The target is a bacterial MoaF-like domain-containing protein, possibly a single domain of a longer chain. The site lies mostly on β-strands and their adjoining loops, where aromatic and aliphatic side chains mix with charged ones. The binder is a nanobody that meets it through CDR2 and CDR3, and is numbered sequentially rather than by an antibody scheme.

Target sequence: MPTIEYMASNTPSPYVFPAVGNLYEVDYGGDLLVRLEFHSISSLTIYGMKGKYKDFVETVKIEVTPLRQDVFMVAWQEENQTTVVHVEDFGKGVIYANITKPGNEFMRIEGPFRRVE

Starting nanobody: QVQLQESGGGLVQAGGSLRLSCTVSGRTFRAGAIGWFRQAAGKGREFVAAMTLSAGITYHTDSVKGRFTISKDSAKNTMYLQMNSLKPEDTAVYYCAHFGSRGYLNREEDYDNWGQGTQVTVSS

The two are predicted to dock like this:
Amino acid sequence: MPTIEYMASNTPSPYVFPAVGNLYEVDYGGDLLVRLEFHSISSLTIYGMKGKYKDFVETVKIEVTPLRQDVFMVAWQEENQTTVVHVEDFGKGVIYANITKPGNEFMRIEGPFRRVE
Amino acid sequence: QVQLQESGGGLVQAGGSLRLSCTVSGRTFRAGAIGWFRQAAGKGREFVAAMTLSAGITYHTDSVKGRFTISKDSAKNTMYLQMNSLKPEDTAVYYCAHFGSRGYLNREEDYDNWGQGTQVTVSS
Repeated sequence: MPTIEYMASNTPSPYVFPAVGNLYEVDYGGDLLVRLEFHSISSLTIYGMKGKYKDFVETVKIEVTPLRQDVFMVAWQEENQTTVVHVEDFGKGVIYANITKPGNEFMRIEGPFRRVE
Repeated sequence: QVQLQESGGGLVQAGGSLRLSCTVSGRTFRAGAIGWFRQAAGKGREFVAAMTLSAGITYHTDSVKGRFTISKDSAKNTMYLQMNSLKPEDTAVYYCAHFGSRGYLNREEDYDNWGQGTQVTVSS
């Protein structure tokens, strides 16, 4: 797995990341439907559910940064060097994703997300 | 390193059932998946079914959907492929394989460890 470097001051956040132990589904529109399984504050498995990413699976090491109540930044790098930054707004139920792929492809996408039951 | 051992193959009449087992050793089940592939004589290996180890999401190729069921027993580190309503076209060597951390569950090249295979023969 790629290594994430995180450098910051040592001030702890009072906000607890609510996603650990849960599976979410985010709909970015079109054929881009993804499930996110948060195993811990440092581990996420991504499941592609539609289109050309159907049946795609990747487990990544993540870095979670609390931004404010109910809003968290989640960052990771995938094995193929794709870099992803999420802003996950649990209050509004929306994920904003910035995705940089090898070869200078940059995507800014957003979509509603919900806990899967 | 993950090691896999298939069992449960054999000869069965069309319409019958078999249960294949895949016992995994060398590490506990966690993230990733176990997949089943099969290879008929003179053909390439084709995807049959897979299950993700944490979320338990199951996948089946269309020709076995409704007939084959994949399940796990985490206490025994064992994955099962229950094969019902068997057809002569299901005759093949069946392999289980471990999916690591990235790829498509239906692509054999994305699996990192393979069992030795077990023969399933379905007579008409």

All structures and outcomes here are computed rather than measured, each effect reflecting how favorably the modelled interface is rated. Every trial modifies the best design so far, called the reference, and is compared with it.

Trial 1 makes the CDR3 change G103->K and gives a far poorer predicted binder. The glycine forms a backbone hydrogen bond with target V57, pairing the loop with a strand. Lysine may disturb that pairing, but the variant cannot be placed reliably enough to tell.

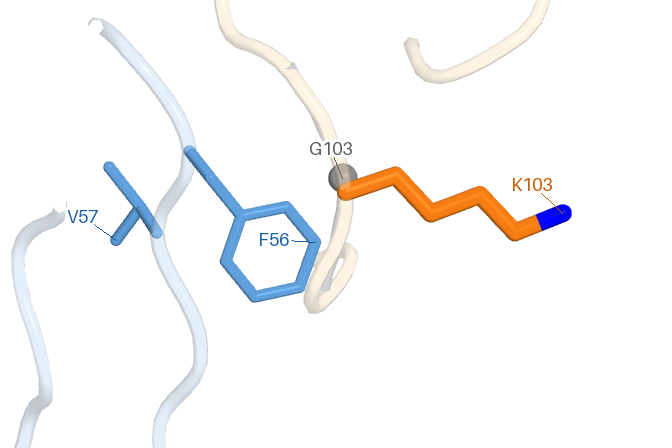
G103->K near target F56 and V57, with the variant laid onto the earlier pose; in close-ups the old side chain is gray, the new one orange and the target blue. Throughout, dashed lines are the polar contacts of just the one model drawn; only those that persist from model to model count as bonds in the text.

In trial 2, I57->W in CDR2 yields a much poorer predicted binder. The isoleucine rests against target Y47, and with tryptophan no dependable pose emerges. The large, rigid indole plausibly does not fit where the smaller aliphatic group does.

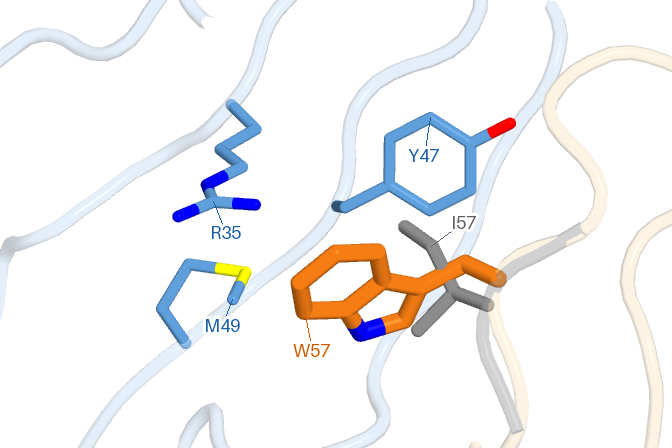
I57->W with target R35, Y47 and M49.

Trial 3 combines Y59->W in CDR2 with S101->A in CDR3, and the result is a far poorer predicted binder. In the reference, the tyrosine touches target D55 and the serine backbone bonds to target T59. Both changes remove a hydroxyl, but the variant's placement is uncertain and neither can be singled out.

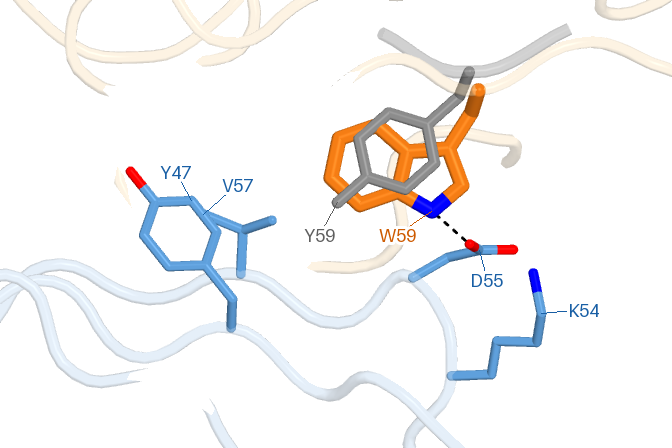
Y59->W with target Y47, K54, D55 and V57.

With F99->R and G103->M, both in CDR3, trial 4 produces a much poorer predicted binder without a trustworthy pose. The phenylalanine covers target V57, the residue to which the glycine bonds. Placing charge beside that hydrophobic side chain could be costly, as could losing the glycine.

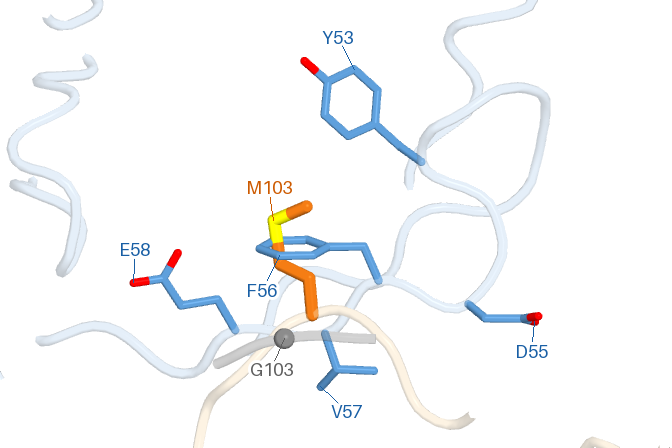
G103->M near target Y53, D55, F56, V57 and E58, with the variant laid onto the earlier pose.

Trial 5 pairs I57->R with Y104->G and is a far poorer predicted binder. The isoleucine had contacted target Y47, while the CDR3 tyrosine lay against target Y53, D55 and F56 and hydrogen-bonded to the backbone of K52. The new arrangement is unresolved, though stripping away the ring and charging a nonpolar contact are both plausible causes.

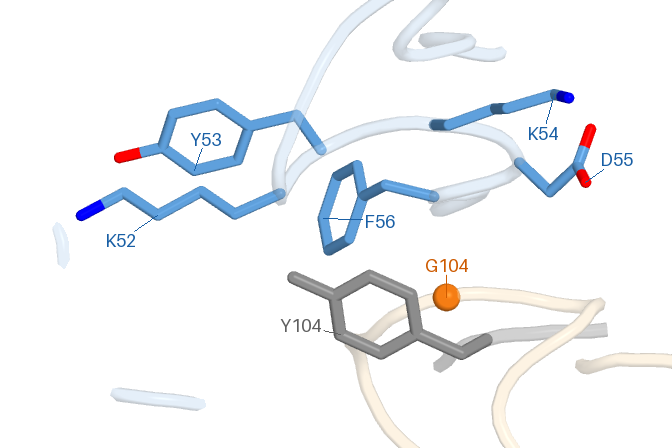
Y104->G with target K52, Y53, K54, D55 and F56.

A55->L in CDR2 and L105->K in CDR3 make trial 6 a much poorer predicted binder, with no reliable placement. The alanine sits against target Y47, where leucine may be too large. Binder L105 bonds to the backbone of target D55 and touches V57, a nonpolar neighbor that lysine presumably suits less well.

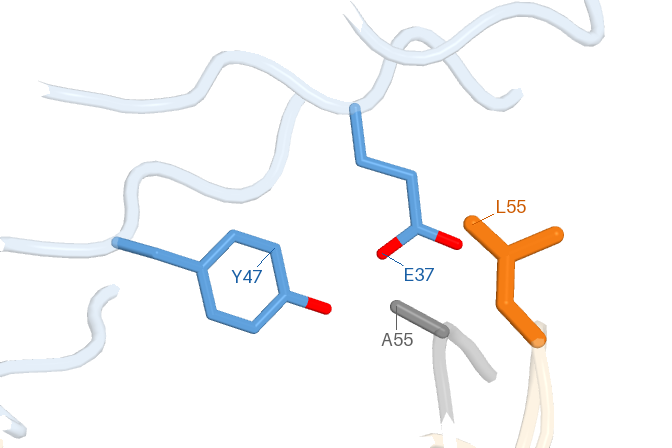
A55->L with target E37 and Y47.

Trial 7 introduces S54->F in CDR2 and S101->R in CDR3, giving a far poorer predicted binder whose position is uncertain. Binder S54 hydrogen-bonds to target E37, which a phenyl ring cannot do. Arginine could in principle keep the backbone bond to target T59, but it adds considerable bulk.

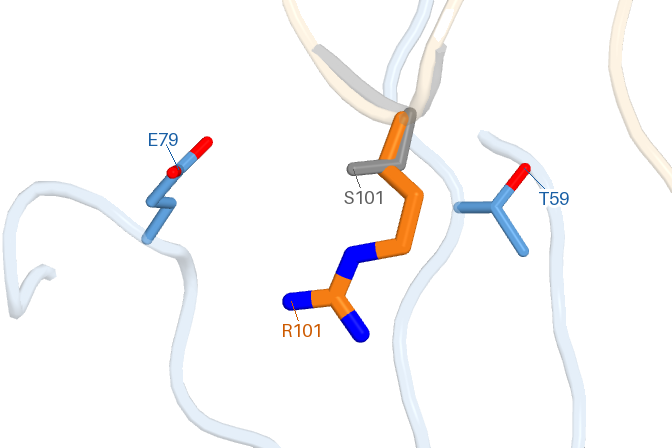
S101->R with target T59 and E79.

In trial 8, T52->A in CDR2 and Y104->F in CDR3 give a better predicted binder, which becomes the reference. Alanine keeps the threonine's contact with target Y47. Phenylalanine stays against target Y53 and F56 but gives up the D55 contact and the hydrogen bond to the K52 backbone. That bond is evidently dispensable, and nonpolar groups may suit these aromatic surfaces better, although the credit cannot be divided between the changes.

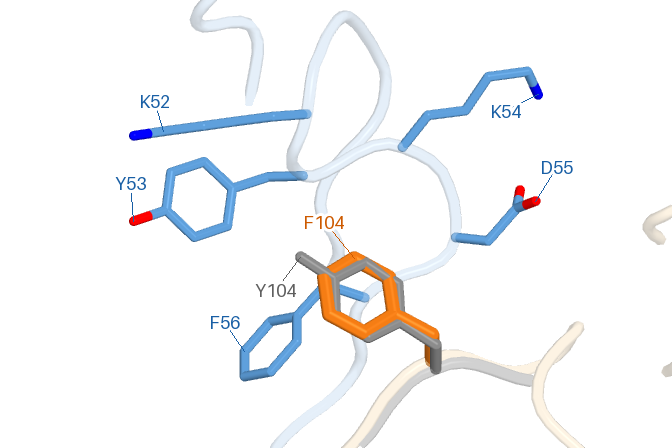
Y104->F with target K52, Y53, K54, D55 and F56.

Trial 9 applies F29->D in CDR1 and L53->W in CDR2; it is a better predicted binder, and both changes are carried forward. Neither position touches the target consistently, before or after. Binder A31 gains contact with target H39, so the loops may settle differently, but the contacts offer no direct explanation.

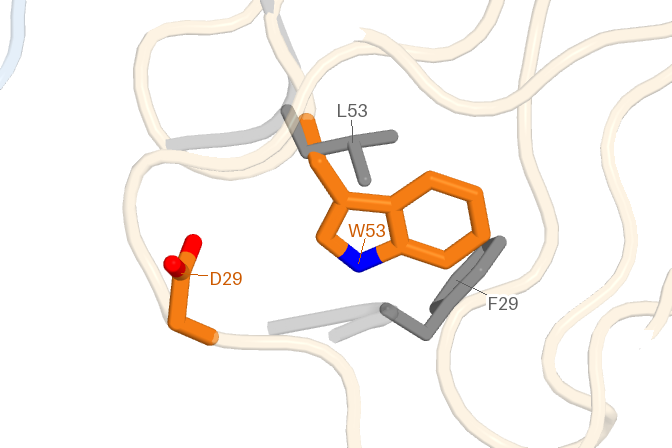
F29->D and L53->W, with the old binder laid onto the new pose and no target residue close enough to draw.

The CDR3 changes S101->N and G103->L leave trial 10 a much poorer predicted binder. The original residues pair through their backbones with target T59 and V57, respectively. Larger side chains may upset this strand-like stretch, though the model offers no credible pose in which to check.

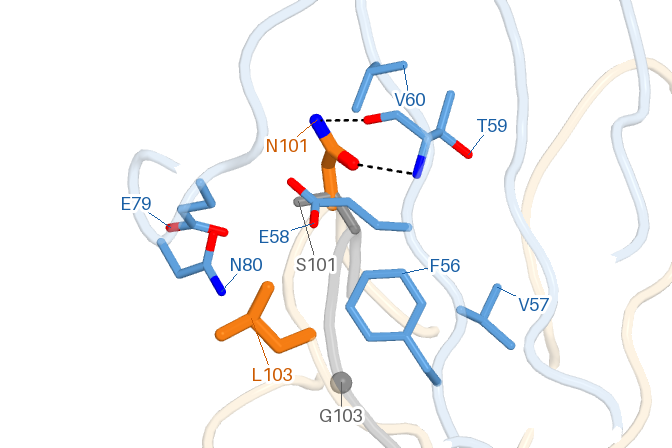
S101->N and G103->L with target F56, V57, E58, T59, V60, E79 and N80.

Trial 11 makes A52->T and F104->Y, restoring the starting residues, and is a poorer predicted binder. Threonine touches target Y47 as alanine does, and tyrosine regains the bond to the target K52 backbone and the contact with D55. This agrees with trial 8: the extra polar interaction does not make the pair preferable, perhaps because hydroxyls must shed water to enter the interface.

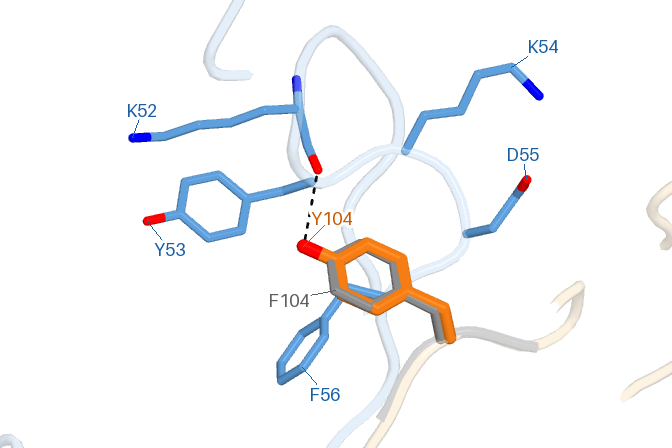
F104->Y with target K52, Y53, K54, D55 and F56.

Trial 12, Y59->K, is neither a better nor a poorer predicted binder to any clear degree, and tyrosine stays. Lysine preserves the contact with target D55 and adds a salt bridge to it. The ring thus seems unnecessary here, while the charge pair may gain little over hydration of the separate charges.

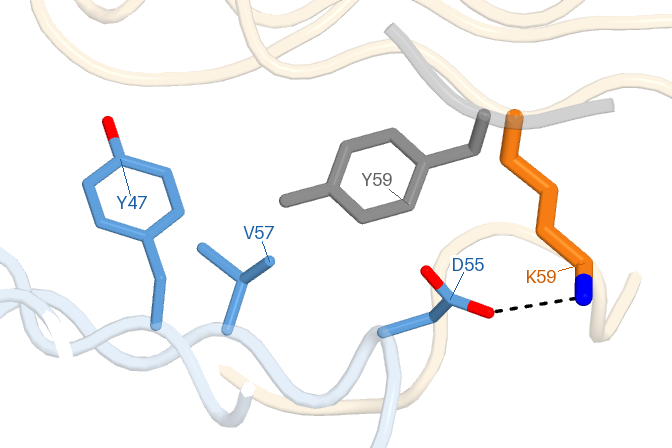
Y59->K with target Y47, D55 and V57.

In trial 13, R30->K in CDR1 together with G103->R gives a poorer predicted binder. Binder position 30 has no lasting target contact in either form. The new arginine keeps the backbone bond to target V57, touches F56 and N80, and forms salt bridges with E58 and E78. Binder S101 and N106 also gain hydrogen bonds, to target T59 and D55 respectively. However, binder R102 loses its close contact with target F56 and E58, and binder A31 leaves target H39. A long side chain can therefore fit at 103, but this one appears to compete with its neighbor.

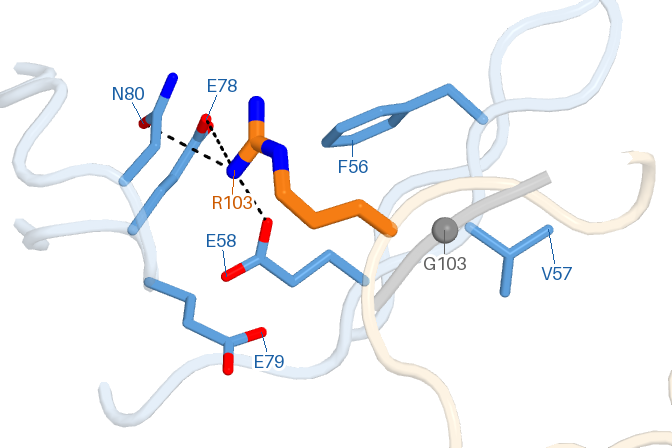
G103->R with target F56, V57, E58, E78, E79 and N80.

L105->V alone makes trial 14 a better predicted binder and the new reference. Valine retains the backbone bond to target D55 and the contact with V57, and now also nestles against D55. Its shorter, β-branched side chain favors an extended backbone, which may suit pairing with the target strand.

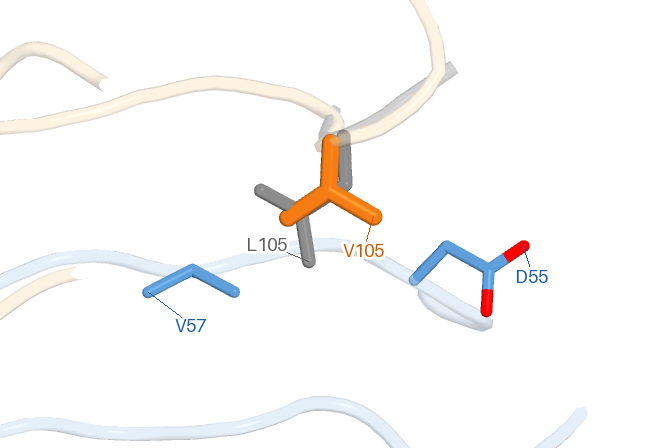
L105->V with target D55 and V57.

Trial 15 joins S54->F to V105->K and is a far poorer predicted binder that cannot be positioned with confidence. It removes the hydroxyl that bonds to target E37 and puts a charged chain where valine meets target D55 and V57. Each substitution appeared in an earlier unfavorable pair, but neither is tested alone.

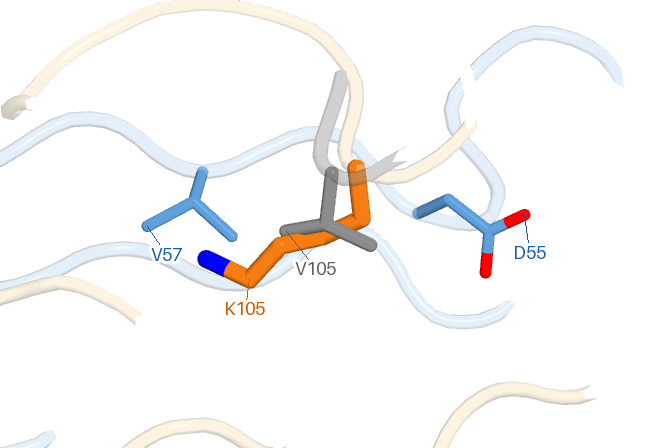
V105->K with target D55 and V57.

With A31->G in CDR1 and A52->Y in CDR2, trial 16 is a much poorer predicted binder and lacks a dependable pose. Binder A31 touches target H39 and T59, and glycine removes its methyl group. Tyrosine may crowd target Y47, against which both alanine and threonine fit. Either effect could be responsible.

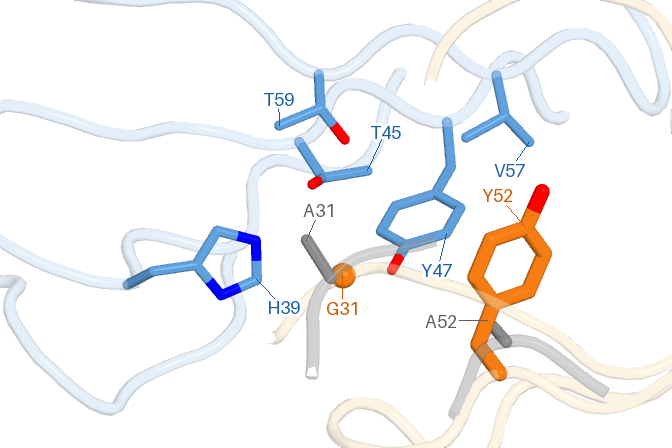
A52->Y and A31->G with target H39, T45, Y47, V57 and T59.

The best design overall comes from trial 14 and carries F29->D, T52->A, L53->W, Y104->F and L105->V. It is a far better predicted binder than the starting nanobody, and its interface is modelled with confidence.

Final sequence: QVQLQESGGGLVQAGGSLRLSCTVSGRTDRAGAIGWFRQAAGKGREFVAAMAWSAGITYHTDSVKGRFTISKDSAKNTMYLQMNSLKPEDTAVYYCAHFGSRGFVNREEDYDNWGQGTQVTVSS

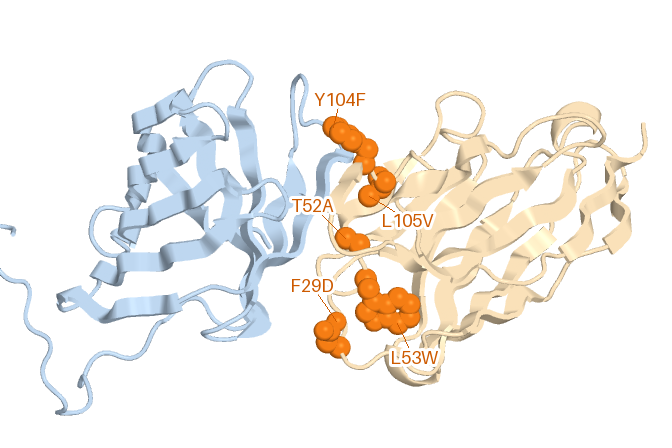
The final complex, with the target pale blue, the binder pale orange and the side chains that differ from the start as orange spheres.

The predictions favor a CDR3 that pairs with the target strand, with backbone bonds from binder S101, G103 and V105 to target T59, V57 and D55. Glycine is preferred at 103, leaving binder R102 to lie against target F56 and form a salt bridge with E58. Binder F99 and a compact valine at 105 cover target V57, while phenylalanine at 104 meets target Y53, K54 and F56.

In CDR2, the favored side chains around target Y47 are small or aliphatic, namely binder A52, A55 and I57, with binder S54 bonding to target E37. Binder A31 contacts target H39 and T59, position 59 of the binder accepts tyrosine or lysine, and binder D29 and W53 help as a pair without steady contact. The predictions argue against added bulk around target Y47, new charge beside target V57, and replacing the binder's G103, though much of that evidence comes from paired changes. Extra hydrogen bonds or salt bridges do not by themselves signal a better predicted binder.